# Fitting a minibinder helix to an Abi-like protein

This site asks a binder to cover aromatic and aliphatic side chains interspersed with lysines and arginine, so nonpolar packing has to coexist with positive charge. The target is an Abi-like protein from Campylobacterales, and the binder has 63 residues. All structures here are predicted, and the binding verdicts are computed from their interfaces rather than measured.

Target sequence: MKHKLNTIEQVDYLQSLGVIFNIYDKEKAIAFLKNNNYFFKIKSYLKNYEKYPQGYKNIDFAHLVEFSLLDMYLRRIILEISLDIEHLLKANLNAHISENNEENGYDIVELFFNTHKSIKENINKRAITNSFVRNLVEKYQNNFASWNLMEILSFGDFLRFYKFYIDTYQVKNYQEFYSLAYSVRMLRNGAAHNNCMLNTIRIPYNKNFKPDKKIQRLVANIPSISKNTRVKILNNPFFHDCIALIWLFNRLCRSEKMINMKRSNIKWFFKQCIRHKEYFANNNFLYSRFLAIHKIIFYLFKHNIIKQQIAFHIDQKCH

Starting binder: KYNLPFLKFIYELNLVMALFDYEDRLVNLGKPENAGKTPETALEDYTEDVKAAREEFIRQVNQ

In silico complex, binder last:
Amino acid sequence: MKHKLNTIEQVDYLQSLGVIFNIYDKEKAIAFLKNNNYFFKIKSYLKNYEKYPQGYKNIDFAHLVEFSLLDMYLRRIILEISLDIEHLLKANLNAHISENNEENGYDIVELFFNTHKSIKENINKRAITNSFVRNLVEKYQNNFASWNLMEILSFGDFLRFYKFYIDTYQVKNYQEFYSLAYSVRMLRNGAAHNNCMLNTIRIPYNKNFKPDKKIQRLVANIPSISKNTRVKILNNPFFHDCIALIWLFNRLCRSEKMINMKRSNIKWFFKQCIRHKEYFANNNFLYSRFLAIHKIIFYLFKHNIIKQQIAFHIDQKCH
Amino acid sequence: KYNLPFLKFIYELNLVMALFDYEDRLVNLGKPENAGKTPETALEDYTEDVKAAREEFIRQVNQ
């Protein structure tokens, strides 16, 4: 049984670990832990710092508060982009089914349910409490279409359907979308459940984690990123999955307006990350990783701008 | 006063942000509020942002 700490005891515990309260005094910290975010989440940002035998060094409670705020902004951005990716994957799959002369849109669903009976049972259970699902199940019980199925599947089950379809019809050029979509699902689930994400910047090396080969090649082509930096960034599942999120969105989205809106939101987030850059001046590990991910994300958007730039220059020269 | 590695980090970050701002200027060239803006003015503004980042780095190192 873990011993419960009241808010005053929580602040005293953080102080015993070496956290200081010069920017955020103890009274403000107590109020923050009561009203804004709870102890477990705030304490978890200490994972970004090396712990010495005497405790943490050069950490003010304000630094942990800043991580919590930035993490909230980041979760909102991740959730928005991941929901757009889900929609775009459904649209792309539906388009492929519509153009597939060997598929009427019903046969693939029947085959899928025959091999994934638990998913069919779960849909029937959801129909008990969800009138939209119930209406579709009642209307199409004997002839359930793929476009109806996509509207009622969870993202995870949709990805199982997606993989089933691309394997059945050997749609090899969609395999890369499927493989990166699982990275996106992990981020989306964390964001939707309000999990801390910016407490994962400093993690032990995991020799069992294998970054996606397409992401490795993409980052290897970035001139400003050394091999050593690439290995360090891509060994971190959080950074890897963030890169996959941005790459997959840019690969799927055909709207320059939507791409530019996401780019602006990410630029705004990067500006928020540096508003208190002095908080991190003593943590070279943090700011070196922060710089590396900024360079990588800029590079992902630079490719789109380079294409726009070339087209604009051609038009000017013709005048 | 900050140590040299952190000052180098700030300088490099300012260069990345200058590139982001350059992209923004290029993307927004067609908007009515940017009448008179050209790829050339975007490049000039980027050049000035880079110069400002270097001057700030030198100033910080010399404190």

The binder lays its first helix across a mostly helical surface, from target Ala281 and Tyr287 at one end to Asn260 and Arg263 at the other. Throughout, residue numbers up to 63 are the binder's and higher ones are the target's. Each step mutates the incumbent, meaning the best design so far.

## Step 1: E23L

Binder Glu23, on the first helix, rests against target Ile305. The predicted verdict on E23L is a gain, and it becomes the incumbent. Leu23 keeps Ile305 and adds Arg263 and Phe298, while binder Phe20 reaches Ile297. An uncharged side chain probably sits more comfortably among these hydrocarbon groups than a carboxylate does.

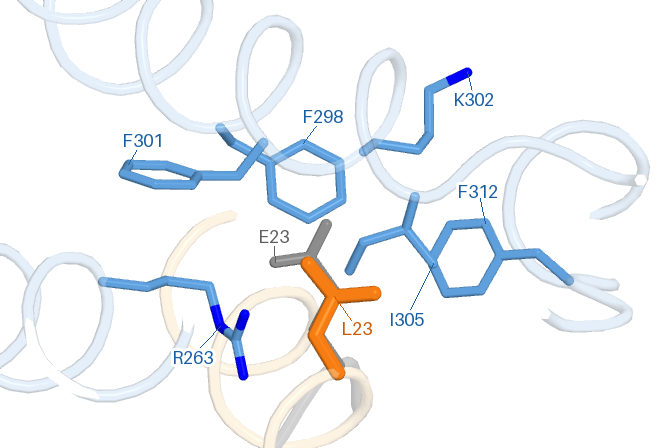
E23L near target Arg263, Phe298 and Ile305, with the old side chain gray, the new one orange and target residues blue. Each close-up shows one of several predicted models, with close polar atoms joined by dashes; the text counts only contacts that most of the models share.

## Step 2: L19G/L23Q

Binder Leu19 touches target Phe298 and Cys318, a turn away from Leu23 and its contacts with Arg263, Phe298 and Ile305. With L19G/L23Q, predicted binding improves, and both mutations carry forward.

Gly19 only grazes Phe298, Gln23 keeps the leucine's partners, and binder Val16 picks up Lys295 and Phe298 as Phe20 leaves Ile297. Removing bulk may let the helix settle differently, but neither mutation can be credited alone.

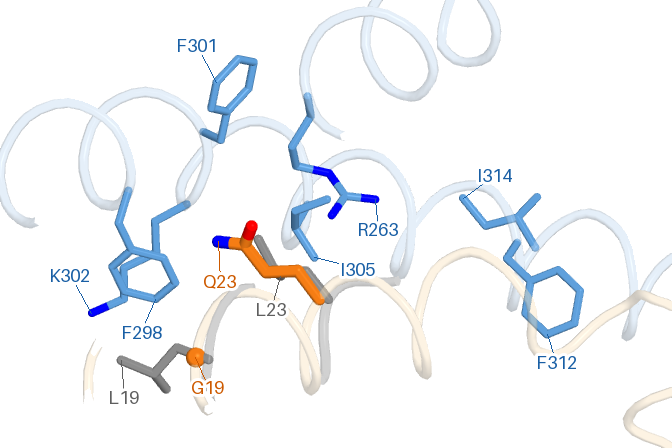
L19G/L23Q beside target Arg263, Phe298 and Ile305.

## Step 3: L13H

Binder Leu13 lies in the middle of the interface, against target Ile274 and His294. Once L13H is made, the modelled interaction is severely undermined, so the incumbent stays. No reliable binding arrangement emerges, leaving no new contacts to explain the loss.

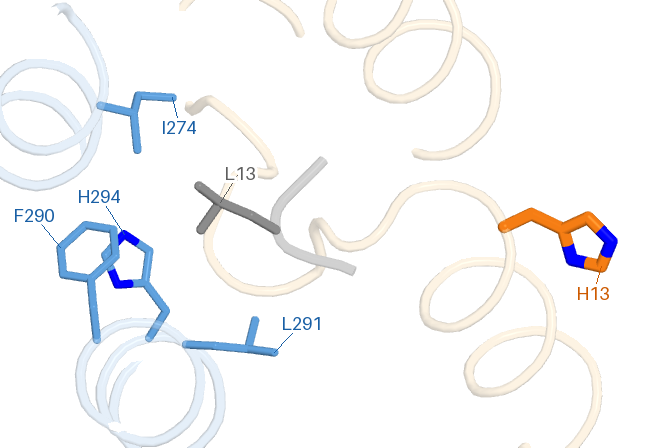
L13H overlaid on the incumbent's pose, near target Ile274 and His294.

## Step 4: L13R

The same leucine, bridging target Ile274 and His294, now becomes arginine. Benchmarked against the incumbent, L13R ranks far lower for predicted binding and is dropped. The binder cannot be placed with confidence. A long, charged side chain is plausibly costly to bury beside Ile274.

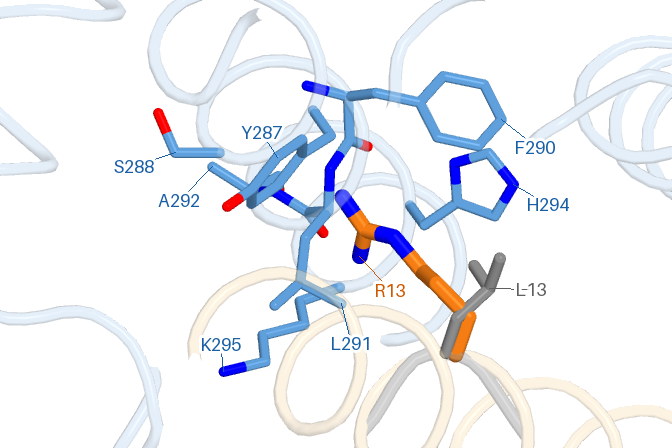
L13R overlaid on the incumbent's pose, near target Leu291, His294 and Lys295.

## Step 5: L13H/Q23L

This pair alters Leu13, against target Ile274 and His294, and Gln23, against Arg263, Phe298 and Ile305. On evaluation, the variant is expected to bind far more weakly than the incumbent, and neither mutation is kept. There is no convincing complex. L13H alone suffices for such a loss in this background, and leucine at 23 does not offset it.

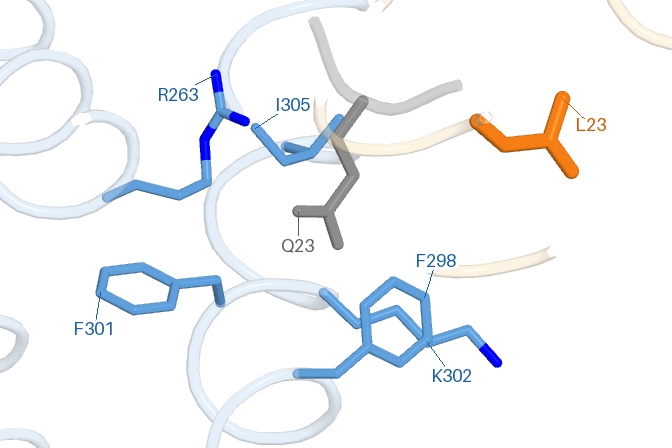
Q23L overlaid on the incumbent's pose, near target Arg263, Phe298 and Ile305.

## Step 6: F9Y/L29W

Binder Phe9 leans on target Tyr287 and Leu291, while Leu29, in the loop after the helix, meets Phe312. As a variant of the incumbent, F9Y/L29W is a weaker predicted binder and is set aside. Both new residues keep those partners, and binder Met17 adds Lys267. The contacts do not explain the loss or show which mutation causes it.

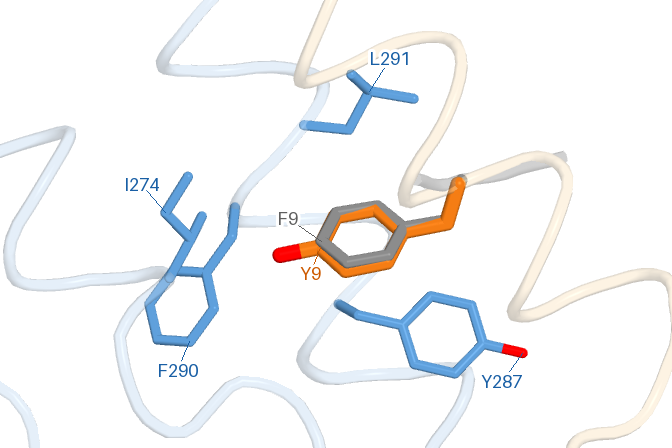
F9Y beside target Tyr287, Phe290 and Leu291.

## Step 7: L26N

Near the helix's end, binder Leu26 touches target Gln309 and also makes a backbone hydrogen bond with it. The computed verdict on L26N is a large loss, so leucine stays. The model finds no dependable placement. Asparagine offers less nonpolar surface and favors helices less, so it may disturb both packing and local backbone shape.

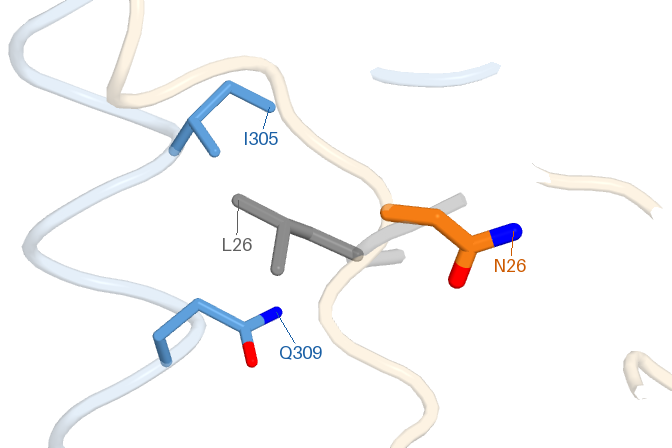
L26N overlaid on the incumbent's pose, near target Ile305 and Gln309.

## Step 8: L13H/T47K

Binder Leu13 contacts target Ile274 and His294, whereas Thr47, on the second helix, has no consistent target partner. With L13H/T47K, predicted binding improves, making this the incumbent.

His13 retains both partners, and Lys47 makes no lasting contact. Binder Phe9 gains Ile274, and Met17 gains Lys267 and His294. Meanwhile Val16 leaves Lys295, and Met17 and Phe20 both leave Phe270.

Only T47K separates this variant from step 3, so it is what makes His13 acceptable in the model. The contacts do not reveal how. An indirect effect on the binder's fold is possible, and T47K is not tested alone.

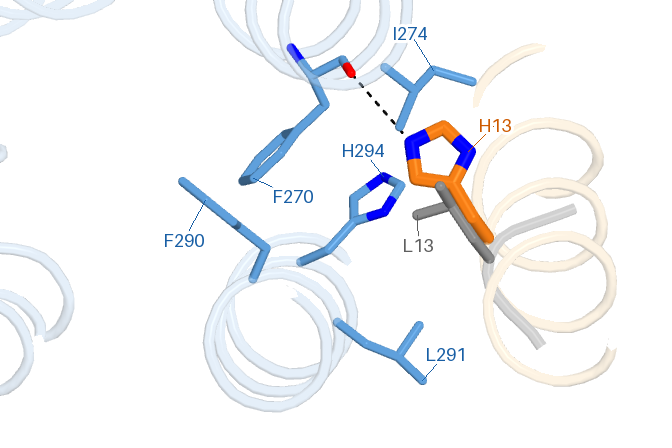
L13H among target Phe270, Ile274 and His294.

## Step 9: V16L/F20Y

Binder Val16 touches target His294 and Phe298, and Phe20 lies against Arg263, Lys267 and Phe298. Once V16L/F20Y is made, the predicted interaction is roughly preserved, and the incumbent is retained.

Leu16 adds Lys295, and Tyr20 keeps the ring's partners while hydrogen bonding to His294. However, binder His13 and Met17 lose His294, and Met17 trades Lys267 for Phe270. The gains and losses may simply cancel.

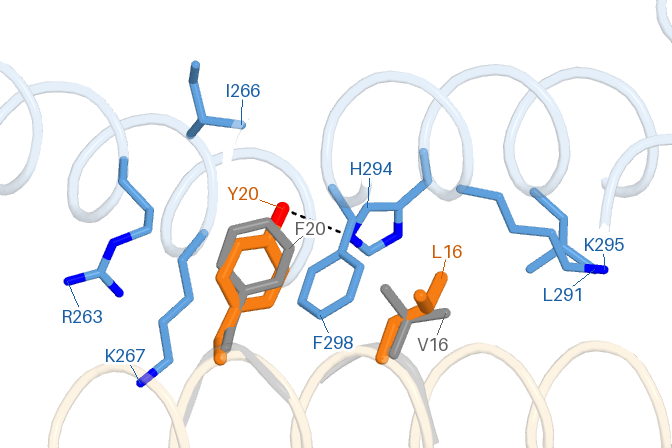
V16L/F20Y beside target Lys267, His294, Lys295 and Phe298.

## Step 10: F6Y/Q23E

Binder Phe6 nestles among target Lys277, Ala281 and Tyr287, and Gln23 now touches Arg263 and Phe298. Against the incumbent, F6Y/Q23E ranks lower for computed binding and is discarded.

Tyr6 adds a hydrogen bond to the Lys277 backbone, while Glu23 forms a salt bridge with Arg263 and reaches Ile305. Elsewhere, binder Tyr2 loses Glu278, Phe9 loses Ile274 and Met17 loses Lys271. The new polar bonds may not repay the cost of shedding water. That would fit step 1, although Glu23 is not isolated here.

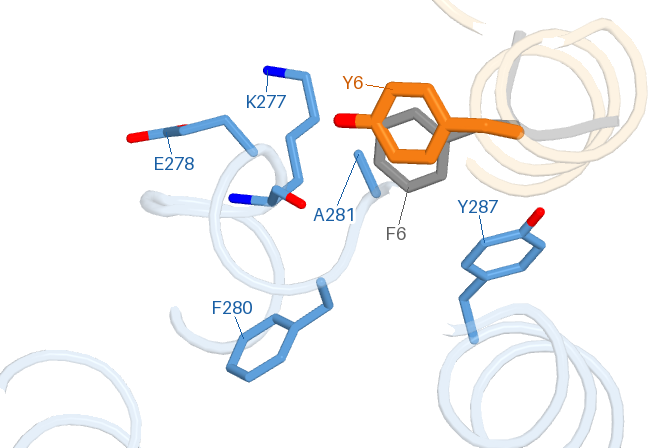
F6Y beside target Lys277, Ala281 and Tyr287.

## Step 11: I10V/Y22H

Binder Ile10 rests on target Lys277, while Tyr22, on the same helix, has no regular target contact. Evaluated together, I10V/Y22H gives far weaker predicted binding and is rejected. No trustworthy pose results. Valine might shorten a useful contact, or histidine might unsettle the binder itself, but the two effects cannot be separated.

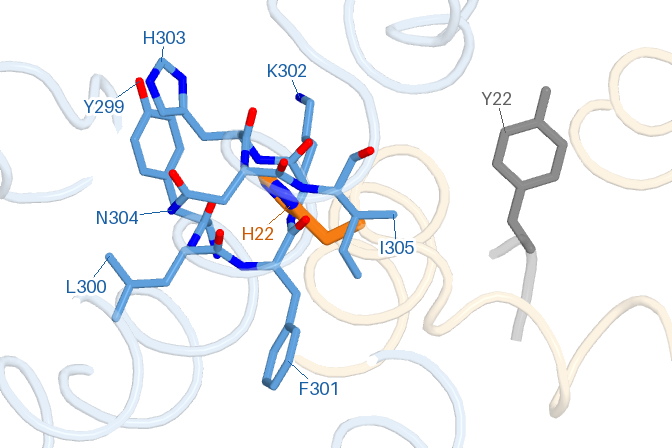
Y22H overlaid on the incumbent's pose, with target Phe301, Lys302 and Ile305.

## Step 12: Y2H/H13R

Tyr2, in the binder's opening loop, touches target Glu278 and Ala281, and His13 meets Ile274 and His294. As a variant of the incumbent, Y2H/H13R is a much weaker binder in the model and goes no further. Its placement is unresolved. Arginine at 13 is the natural suspect after step 4, though Y2H may contribute.

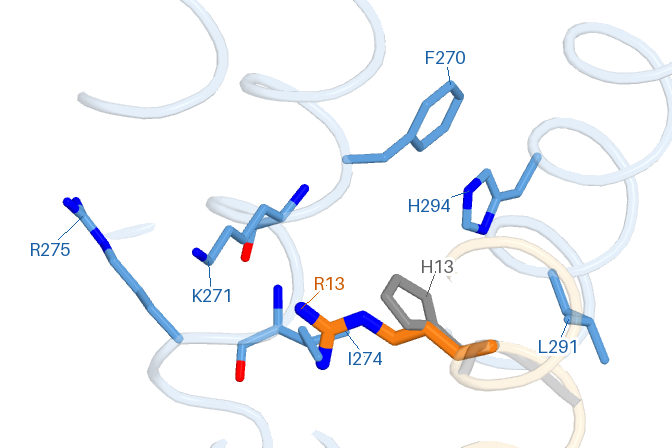
H13R overlaid on the incumbent's pose, near target Lys271, Ile274 and His294.

## Step 13: H13F

Here phenylalanine replaces the binder histidine that lies against target Ile274 and His294. The predicted verdict on H13F is about neutral, so His13 stays.

Phe13 keeps both partners and adds Phe270 and Phe290. Binder Val16, Leu26 and Leu29 also gain Lys295, Ile305 and Phe312, respectively. Histidine's polar nitrogens therefore seem dispensable, and broader contact does not automatically raise the ranking.

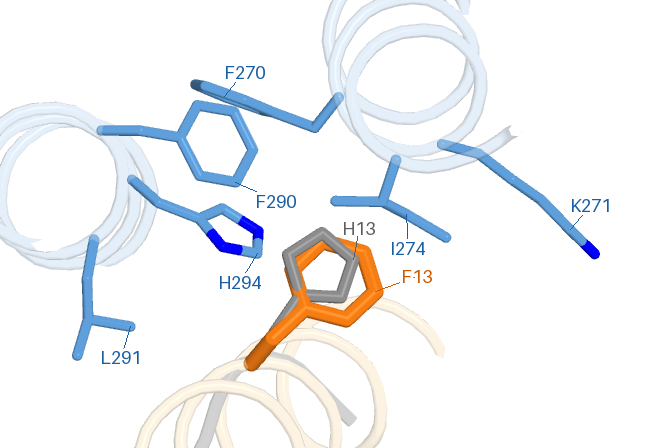
H13F among target Phe270, Ile274, Phe290 and His294.

## Step 14: H13L/Y22L

Binder His13, against target Ile274 and His294, returns to leucine, and Tyr22, which lacks a stable target partner, also becomes leucine. With H13L/Y22L, predicted binding deteriorates, and the incumbent stands.

Leu13 keeps both partners and adds Leu291, while the shifts that step 8 brings at binder positions 9, 16, 17 and 20 reverse. Either a ring at 13 suits this background better, or Tyr22 helps indirectly, as step 11 also allows.

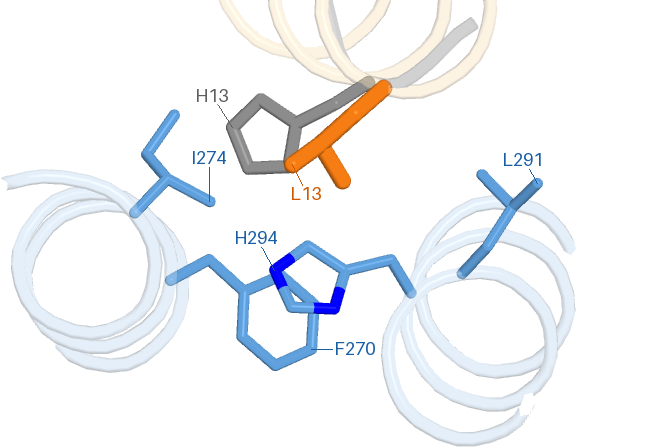
H13L beside target Ile274, Leu291 and His294.

## Step 15: F20K

Binder Phe20 sits among target Arg263, Lys267 and Phe298. Once F20K is made, the predicted interaction is badly undermined, and phenylalanine is kept. The model settles on no credible complex. Lysine probably sacrifices aromatic packing while bringing positive charge close to two positive target side chains.

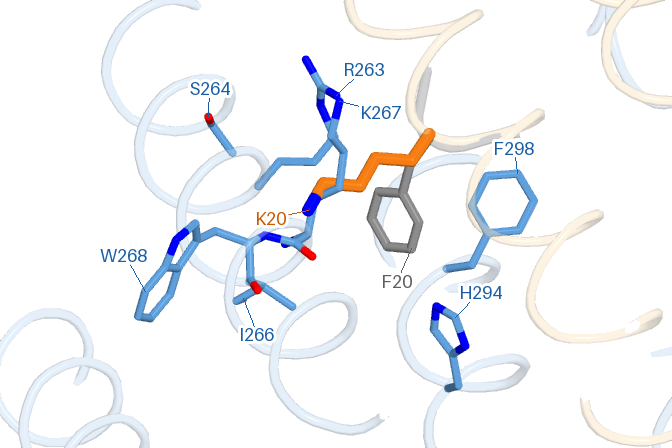
F20K overlaid on the incumbent's pose, near target Arg263, Lys267 and Phe298.

## The resulting design

The best design of the series comes from step 8. It carries L13H/L19G/E23Q/T47K relative to the start, ranks far above it for predicted binding, and has a confidently modelled interface.

Final binder: KYNLPFLKFIYEHNLVMAGFDYQDRLVNLGKPENAGKTPETALEDYKEDVKAAREEFIRQVNQ

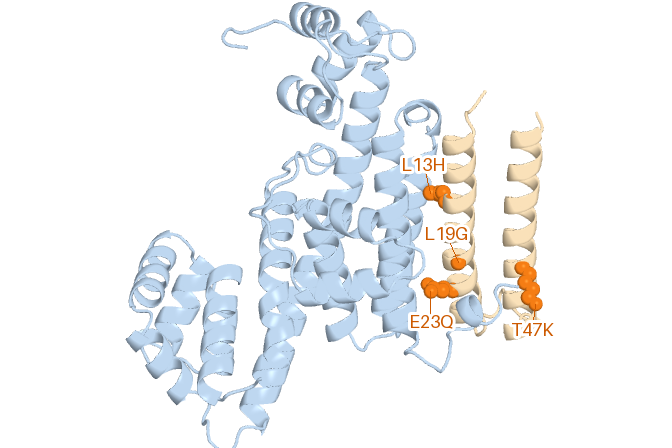
The whole final complex, with the target pale blue, the binder pale orange and side chains that differ from the start as orange spheres.

## What this target wants

The predictions favor a helix with a largely nonpolar face. Binder Phe6, Phe9 and Ile10 cover the region around target Lys277 and Tyr287, while Val16, Met17 and Phe20 cover Lys267, His294 and Phe298. Acids flank this face, with binder Glu12 pairing with Lys295, Asp21 with Lys267, and Asp24 with Arg263 and Lys267, though no step tests these salt bridges.

The modelled preference is for an aromatic ring at binder position 20, leucine over asparagine at 26, and an uncharged residue at 23. Position 19 can be as small as glycine. Position 13 depends on context, accepting histidine or phenylalanine about equally when Lys47 is present, while histidine fares badly with Thr47.

The predictions argue against arginine at 13 and lysine at 20. They also suggest caution with binder Tyr22, since both variants replacing it rank lower, although each carries another mutation. Finally, an extra hydrogen bond or salt bridge does not by itself ensure stronger predicted binding here.